Shaping a nanobody against a Crossiella HxlR family regulator

The problem at this site is how to cover nonpolar side chains that sit right beside charged ones. The target, a DNA-binding HxlR family transcriptional regulator from Crossiella, presents a loop and helix that mix arginines with greasy residues, next to largely hydrophobic strands joined by a turn. Burying nonpolar surface generally pays, while stripping water from a charge has a cost.

The target sequence: MGNRIDWLGIYRTTRQLHTEWSTAVLAALYGGPLRYMVLRRTMQDGDLAQGKILHDSVLNKTLQILLSEGLIWRKDMTIGMQSIVCYGLTDTAVDLIDRLNTAVPRASERVAR

The starting nanobody (VHH): QVQLVQSGGGLVQAGGSLRLSCAASVRLSIINDLGWYRQAPGKQRELVADILNGRYIDYADSGKGRFTISRDNAKNTVYLQMNRLKPEDTAVYYCHAGIYTEDPEEAWGQGTQVTVSS

Predicted structure:
């Protein structure tokens, strides 16, 4: 039985989620693909912003990392006479989020610190 | 595959109001870009107003403060309320829907003439 734990895979995954805005990108895209400006607005308006300002340079770097790790996809498209860039979650990212969600204690079980 | 059927429009005096309607063949919740464009004679088609992912509403400067985009999810219908109309608003108005996937899809309504007389 191959019950070995993939510690390198775990390390790489948890490092991705420690970047400043990575979880916020995944959360914003969980409901479906978004164009860049909607993604940016959704992230800035969301609870994970915690009052911080999201700069375009930070968002673009975060997107590049998530693209390189295969957690999101990017599509350039022409819709409504406009060239836009759209982002969405890969199946890998959806599976990761669902697994992490079962591992996270429910809010009622968390101890306040 | 998405079909958009427009209604409303017509001739109106300057200062008047019109409401355009656009019924979609699918639920509005699956449409990412939903909005209105217009094309005046001799000009390129331009954005008037849109609702992005059911949340973010944007208006072109030419109609800001006078035009209101809205929707009725139960009727799968998007509206453009146009108030204080000016002759410069004379154009064919088009409803537009875009759906984001890795194989994106878009549709345009058939067009509705709006004519504003002085």
């Amino acid at each position: 039985m191959g019950n070995r734990i993939d510690w390198l895979g775990i390390y790489r995954t948890t490092r991705q989620l420690h970047t400043e805005w990575s979880t916020a990108v995944l959360a914003a895209l969980y409901g479906g693909p978004l164009r860049y400006m909607v993604l940016r607005r959704t992230m800035q308006d969301g609870d994970l912003a915690q009052g911080k300002i999201l700069h375009d340079s930070v968002l673009n770097k975060t997107l590049q990392i998530l693209l390189s790790e295969g957690l999101i996809w990017r599509k350039d498209m022409t819709i409504g006479m406009q060239s836009i860039v759209c982002y969405g979650l890969t199946d890998t990212a959806v599976d990761l989020i669902d697994r992490l969600n079962t591992a996270v204690p429910r809010a009622s079980e968390r101890v306040a610190r | 595959q998405v079909q958009l059927v427009q209604s409303g429009g017509g001739l109106v005096q300057a200062g008047g109001s019109l409401r355009l309607s656009c019924a979609a063949s699918v639920r509005l919740s699956i449409i990412n870009d939903l909005g209105w464009y217009r094309q005046a004679p001799g000009k390129q088609r331009e954005l008037v107003a849109d609702i992005l992912n059911g949340r973010y509403i944007d208006y072109a400067d030419s109609g800001k403060g006078r035009f209101t985009i809205s929707r009725d999810n139960a009727k799968n219908t998007v509206y453009l309320q146009m108030n204080r109309l000016k002759p410069e608003d004379t154009a064919v108005y088009y409803c537009h829907a875009g759906i984001y996937t890795e194989d994106p899809e878009e549709a345009w309504g058939q067009g509705t003439q709006v004519t504003v007389s002085s």

All complexes here are modeled, so both contacts and binding outcomes are predictions rather than measurements. Numbering is sequential along each chain, not by an antibody scheme. Mutations are always in the binder, and each candidate is compared with the parent sequence, meaning the best design so far.

The first candidate is L52G+D58L, in CDR2. Leu52 rests against target Arg35 and Val38, and Asp58 forms a salt bridge with target Arg41. If we introduce this pair, what we see is much looser predicted binding. No reliable bound arrangement emerges, possibly because a nonpolar contact and a charge pair disappear together.

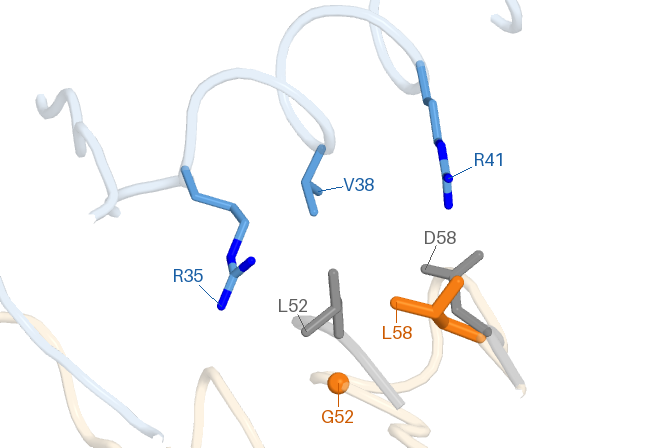
L52G+D58L laid onto the parent's pose, with old side chains gray, new ones orange, and target Arg35, Val38 and Arg41 blue. Throughout, dashed lines are the polar contacts of just the one model drawn; the text counts only contacts that most of the models share.

D33F+D58Y replaces two acids: Asp33 in CDR1, paired with target Arg35, and Asp58, paired with target Arg41. As far as binding goes, the combination is predicted to be highly detrimental. The complex cannot be modeled with confidence. Aromatic rings presumably make poor substitutes for carboxylates here, though either mutation could be responsible.

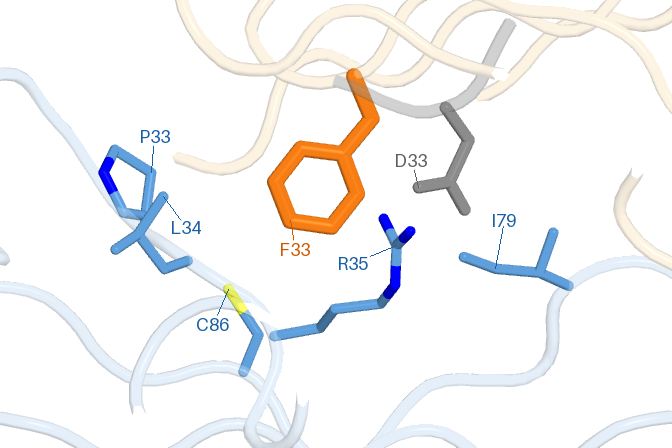
D33F beside target Pro33, Leu34, Arg35, Ile79 and Cys86.

Consider L52M+G98R, which changes the leucine on target Arg35 and Val38 and a CDR3 glycine that grazes target Ile79. It tends to worsen modeled binding. Met52 adds target Met37 and Arg98 reaches target Met77 and Ile79, but binder Tyr37 and His96 lose their hydrogen bonds to the backbone of target Gly80. The bulk at 98 may displace that turn.

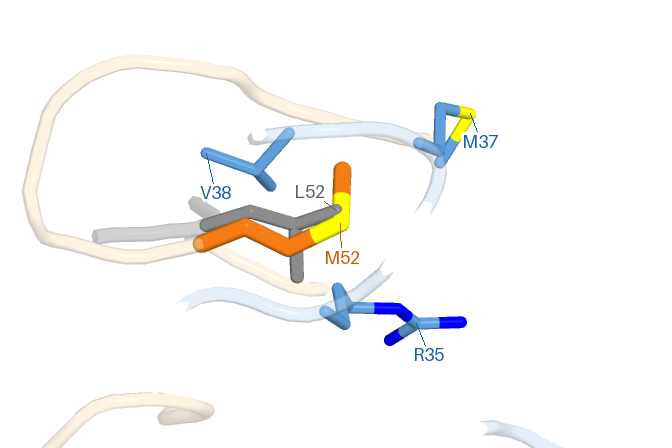
L52M with target Arg35, Met37 and Val38.

Y56Q+D58S alters CDR2, where Tyr56 lies against target Val38 and Arg41 and hydrogen bonds to target Asp45, alongside the Asp58 salt bridge. Following these mutations, the predicted complex is far less stable. Gln56 keeps only target Val38, and Ser58 has no lasting contact, which suggests that CDR2 loses much of its grip on the helix.

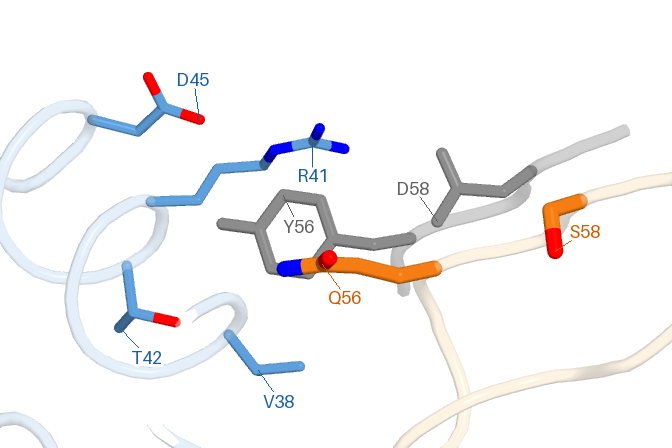
Y56Q+D58S facing target Val38, Arg41, Thr42 and Asp45.

Y56L+P104K changes the same tyrosine and the CDR3 proline that touches target Met77. Given these mutations, the candidate is expected to roughly equal the parent sequence, which stays in place. Leu56 covers target Met37, Val38 and Arg41 without the hydrogen bond, while Lys104 meets target Ile79 and bonds to the backbone of target Thr78. Nonpolar packing may suffice at 56, or the lysine may offset a loss.

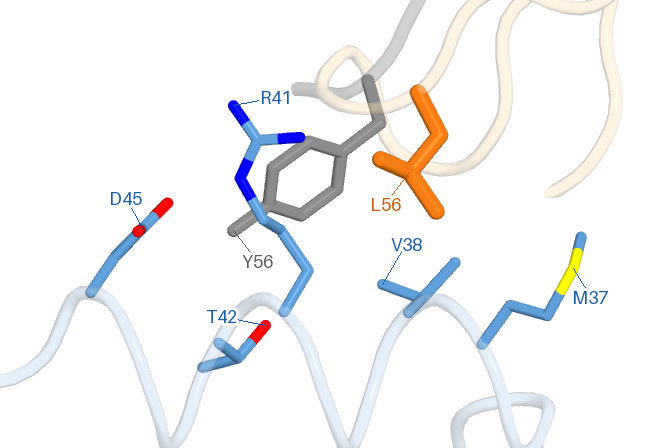
Y56L among target Met37, Val38, Arg41, Thr42 and Asp45.

In R55Q+H96W, the CDR2 arginine only brushes target Leu34 and Thr42, whereas the CDR3 histidine contacts target Ile79 and Gly80 and bonds to the latter's backbone. What happens to predicted binding is that it goes down. Gln55 finds no steady partner, Trp96 retains just Ile79, and binder Tyr37 lets go of target Gly80. Tryptophan may be too large beside the turn.

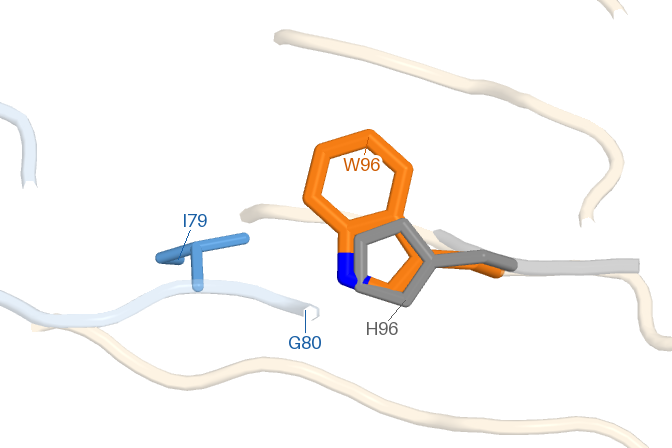
H96W next to target Ile79 and Gly80.

Y100A changes the CDR3 tyrosine that sits among target Pro33, Leu34, Arg35, Ile79, Ile84 and Cys86 and hydrogen bonds to that arginine. If we introduce alanine, we can expect much looser binding. No convincing pose remains, most likely because a methyl group cannot fill the pocket between the target's loop and strands.

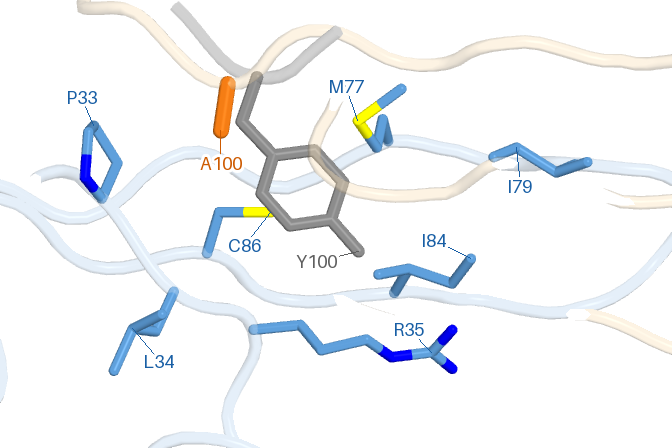
Y100A with target residues including Arg35, Ile79, Ile84 and Cys86.

Y100F removes only the hydroxyl from the tyrosine in that pocket. For binding the target, it is predicted to be beneficial, and it enters the parent sequence. Phe100 contacts target Arg35, Met77, Ile79, Ile84 and Cys86 with no hydrogen bond, and binder Glu106 gains contact with target Ile79. The likely explanation is that a mostly nonpolar pocket prefers a ring with no hydroxyl to desolvate.

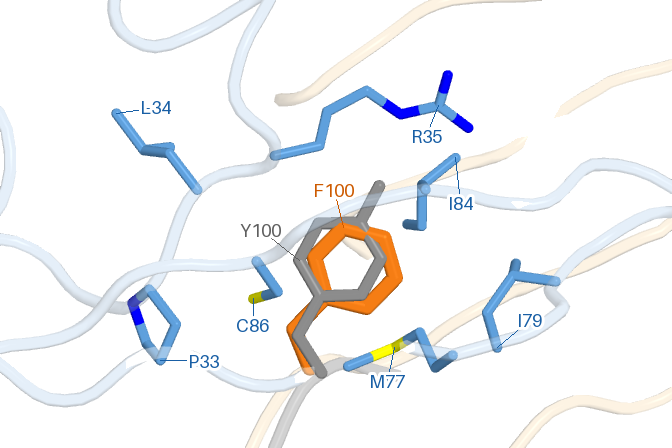
Y100F with target residues including Arg35, Met77, Ile84 and Cys86.

Consider D33S+D103H, which replaces the partner of target Arg35 and a CDR3 aspartate with no regular contact. It tends to worsen predicted binding greatly. Neither new residue engages the target steadily, and binder Asn32 loses its bond to the backbone of target Pro33. Binder Asp50 now pairs with the arginine, apparently without making up for Asp33, although His103 could share the blame.

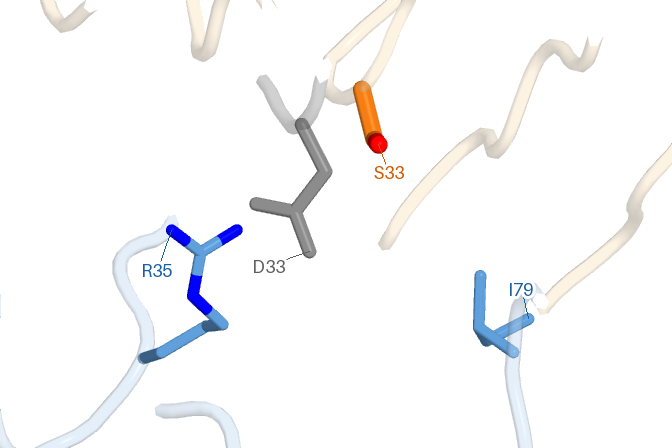
D33S near target Arg35 and Ile79.

G98L puts a side chain on the glycine that skims target Ile79. Following this mutation, the modeled complex is less stable. Leu98 does pack against that isoleucine, but binder Tyr37 and His96 lose their hydrogen bonds to target Gly80, as they do with Arg98. In this background, the added packing seems not to repay disturbing the turn.

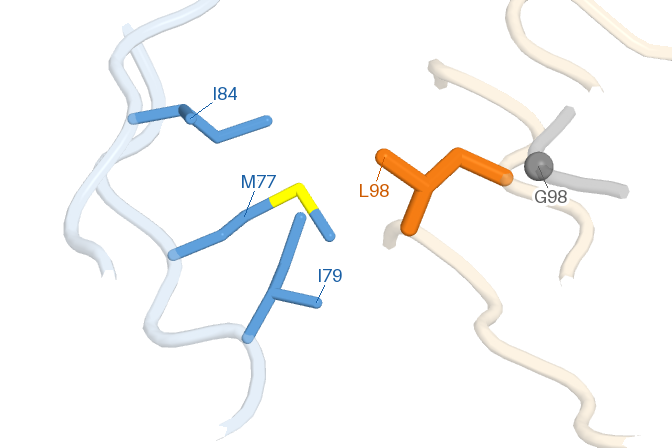
G98L beside target Met77, Ile79 and Ile84.

F100H exchanges the ring lying against target Arg35, Met77, Ile79, Ile84 and Cys86. Given histidine, the candidate is expected to fall short of the parent sequence. His100 keeps those neighbors except Ile79, and a smaller, more polar ring probably suits the greasy pocket less well.

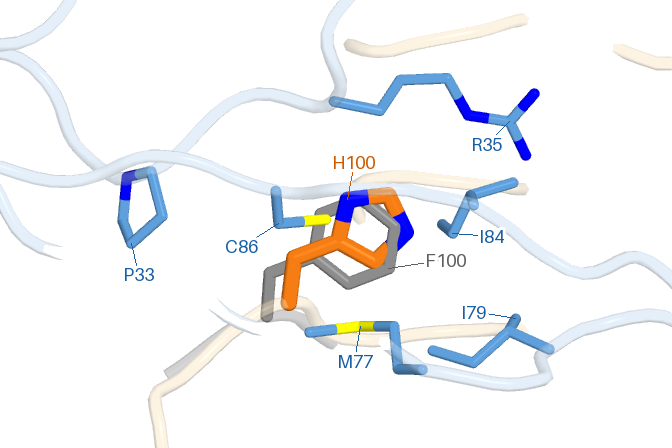
F100H among target Pro33, Arg35, Met77, Ile79, Ile84 and Cys86.

Y56R replaces a tyrosine that now covers target Val38 and Arg41 and bonds to target Asp45 and the Thr42 backbone. What happens to computed binding is that it drops sharply. There is no dependable pose to inspect, but repulsion from target Arg41 could outweigh any attraction to the nearby aspartate.

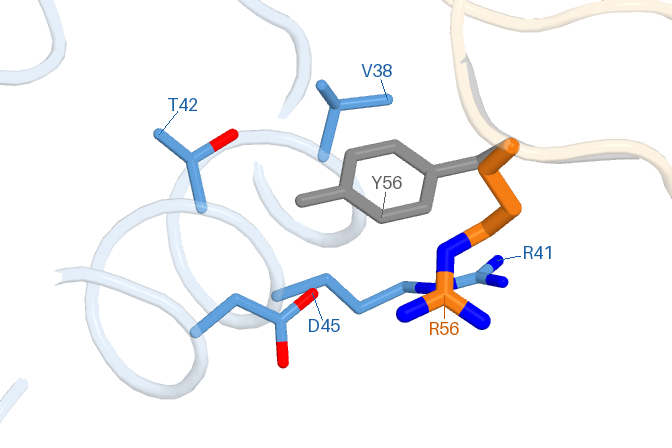
Y56R laid onto the parent's pose, with target Val38, Arg41, Thr42 and Asp45.

D33R+Y56R changes both that helix-facing tyrosine and the aspartate paired with target Arg35. If we introduce the two, what we see is far looser predicted binding, again without a credible pose. Each would put positive charge near a target arginine, though Y56R alone is enough to account for the result.

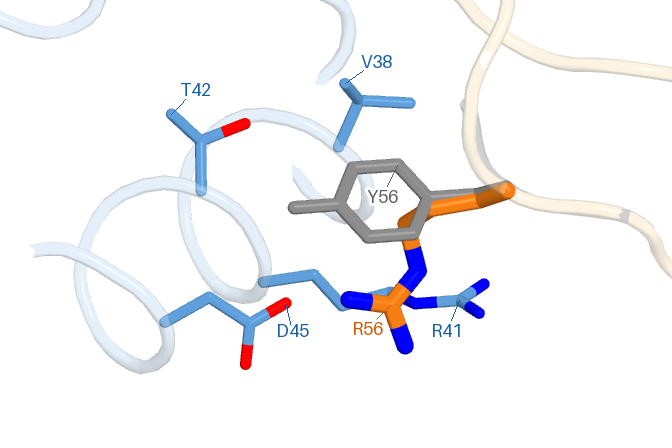
Y56R from this pair, overlaid on the parent's pose near target Val38, Arg41, Thr42 and Asp45.

D58E+T101R lengthens the acid paired with target Arg41 and replaces a CDR3 threonine at the edge of target Trp73. As far as predicted binding goes, the pair is about neutral and is not kept. Glu58 loses the salt bridge and merely brushes target Met37, while Arg101 grazes target Trp73 and Met77. That bridge may therefore be dispensable, at least with an acid still at 58.

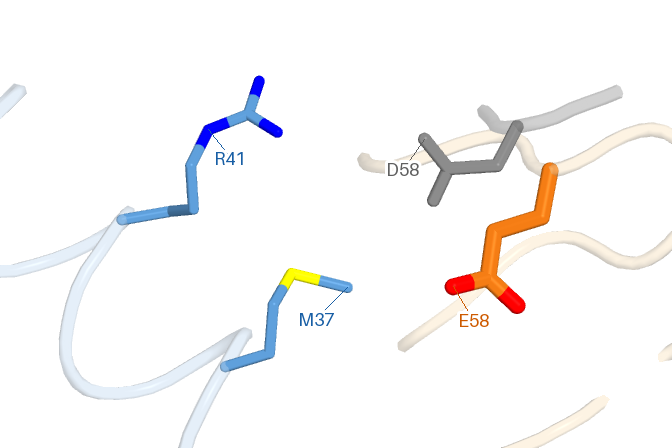
D58E with target Met37 and Arg41.

Consider H96V+T101S, which changes the histidine on target Ile79 and Gly80 and the threonine near target Trp73. It tends to improve modeled binding, and both mutations join the parent sequence. Val96 only lightly touches the turn, and Ser101 skims target Trp73 and Lys75. The hydrogen bonds from binder positions 37 and 96 to target Gly80 vanish, while Phe100 gains target Leu34. These contacts do not readily explain the gain.

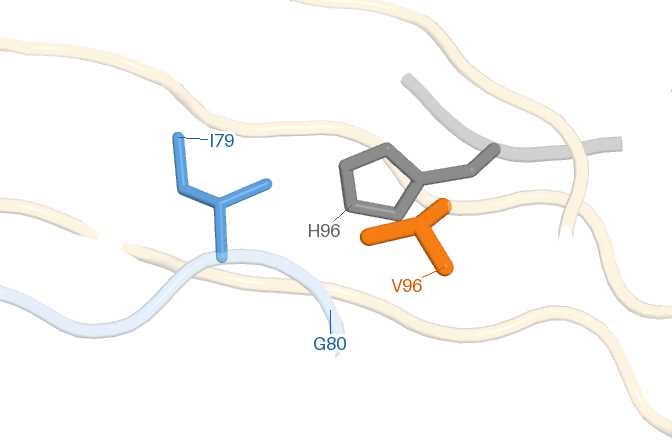
H96V next to target Ile79 and Gly80.

I99S+F100M replaces a CDR3 isoleucine in marginal contact with target Met77 and the phenylalanine now spanning the pocket from target Pro33 and Leu34 to Ile84 and Cys86. Following these mutations, the complex is predicted to be much less stable, with no trustworthy pose. Flexible methionine may be a poor stand-in for a flat ring, or Ile99 may help shape the loop.

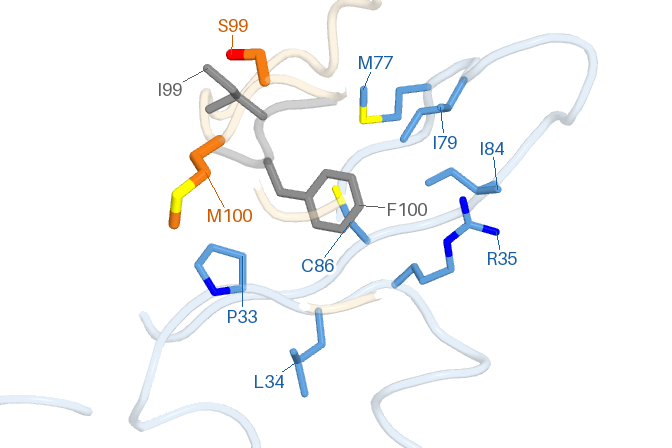
I99S+F100M laid onto the parent's pose, with target residues including Arg35, Met77 and Ile84.

G98L+E106Q changes the glycine beside target Ile79 and the CDR3 glutamate bonded to the backbone of target Gly80. Given this pair, the candidate is expected to surpass the parent sequence, and it is carried forward. Gln106 bonds to the backbone of target Thr78, and binder Leu98, Gln106, Tyr37 and Trp108 all gather on target Ile79. Leucine may be acceptable now because Val96 leaves room and the bonds it previously broke are already gone, but Gln106 could equally drive the gain.

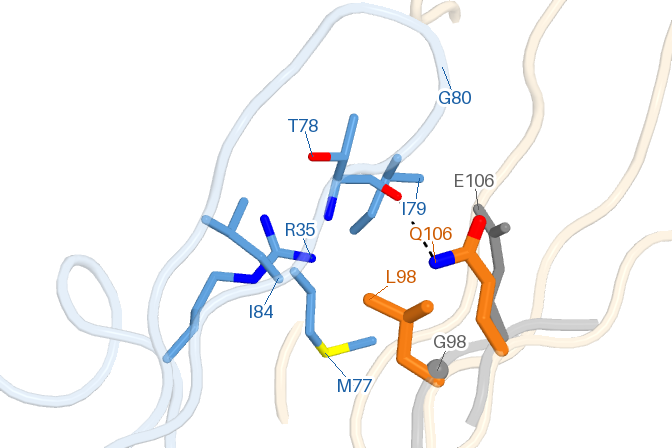
G98L+E106Q with target Arg35, Met77, Thr78, Ile79, Gly80 and Ile84.

The best design overall carries H96V+G98L+Y100F+T101S+E106Q. Its interface is modeled confidently, and it is predicted to bind far better than the starting nanobody.

Its sequence: QVQLVQSGGGLVQAGGSLRLSCAASVRLSIINDLGWYRQAPGKQRELVADILNGRYIDYADSGKGRFTISRDNAKNTVYLQMNRLKPEDTAVYYCVALIFSEDPEQAWGQGTQVTVSS

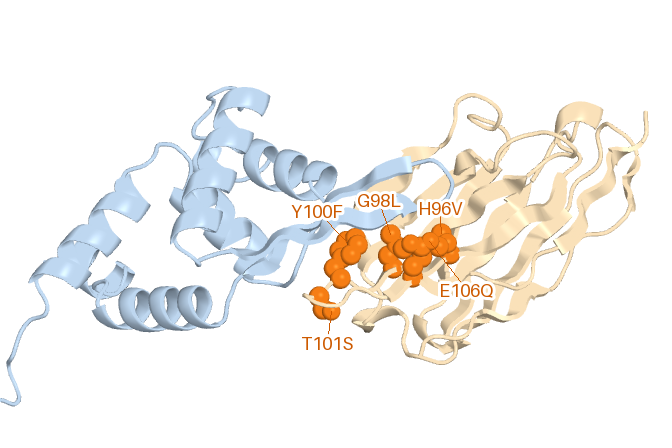
The whole final complex, with the target pale blue, the binder pale orange and side chains that differ from the start as orange spheres.

What the predictions favor most clearly is a nonpolar aromatic ring at binder position 100, in the pocket formed by target Pro33, Leu34, Arg35, Met77, Ile84 and Cys86. Phenylalanine is preferred over tyrosine and histidine, and strongly over alanine. They also favor a hydrophobic cluster around target Ile79, built from Leu98 and framework Tyr37 and Trp108, with a compact Val96 nearby and Gln106 bonding to the target backbone. These are best treated as a set, since bulk at 98 fares poorly while His96 and Glu106 remain.

On the charged side, the favored binder keeps Asp33 against target Arg35, Leu52 over target Val38, and an uncharged packing residue at 56, either tyrosine or possibly leucine. An acid at 58 is the safer choice, although it is never changed alone. The things to avoid are arginine at 56, losing the acid at 33, and giving up the ring at 100.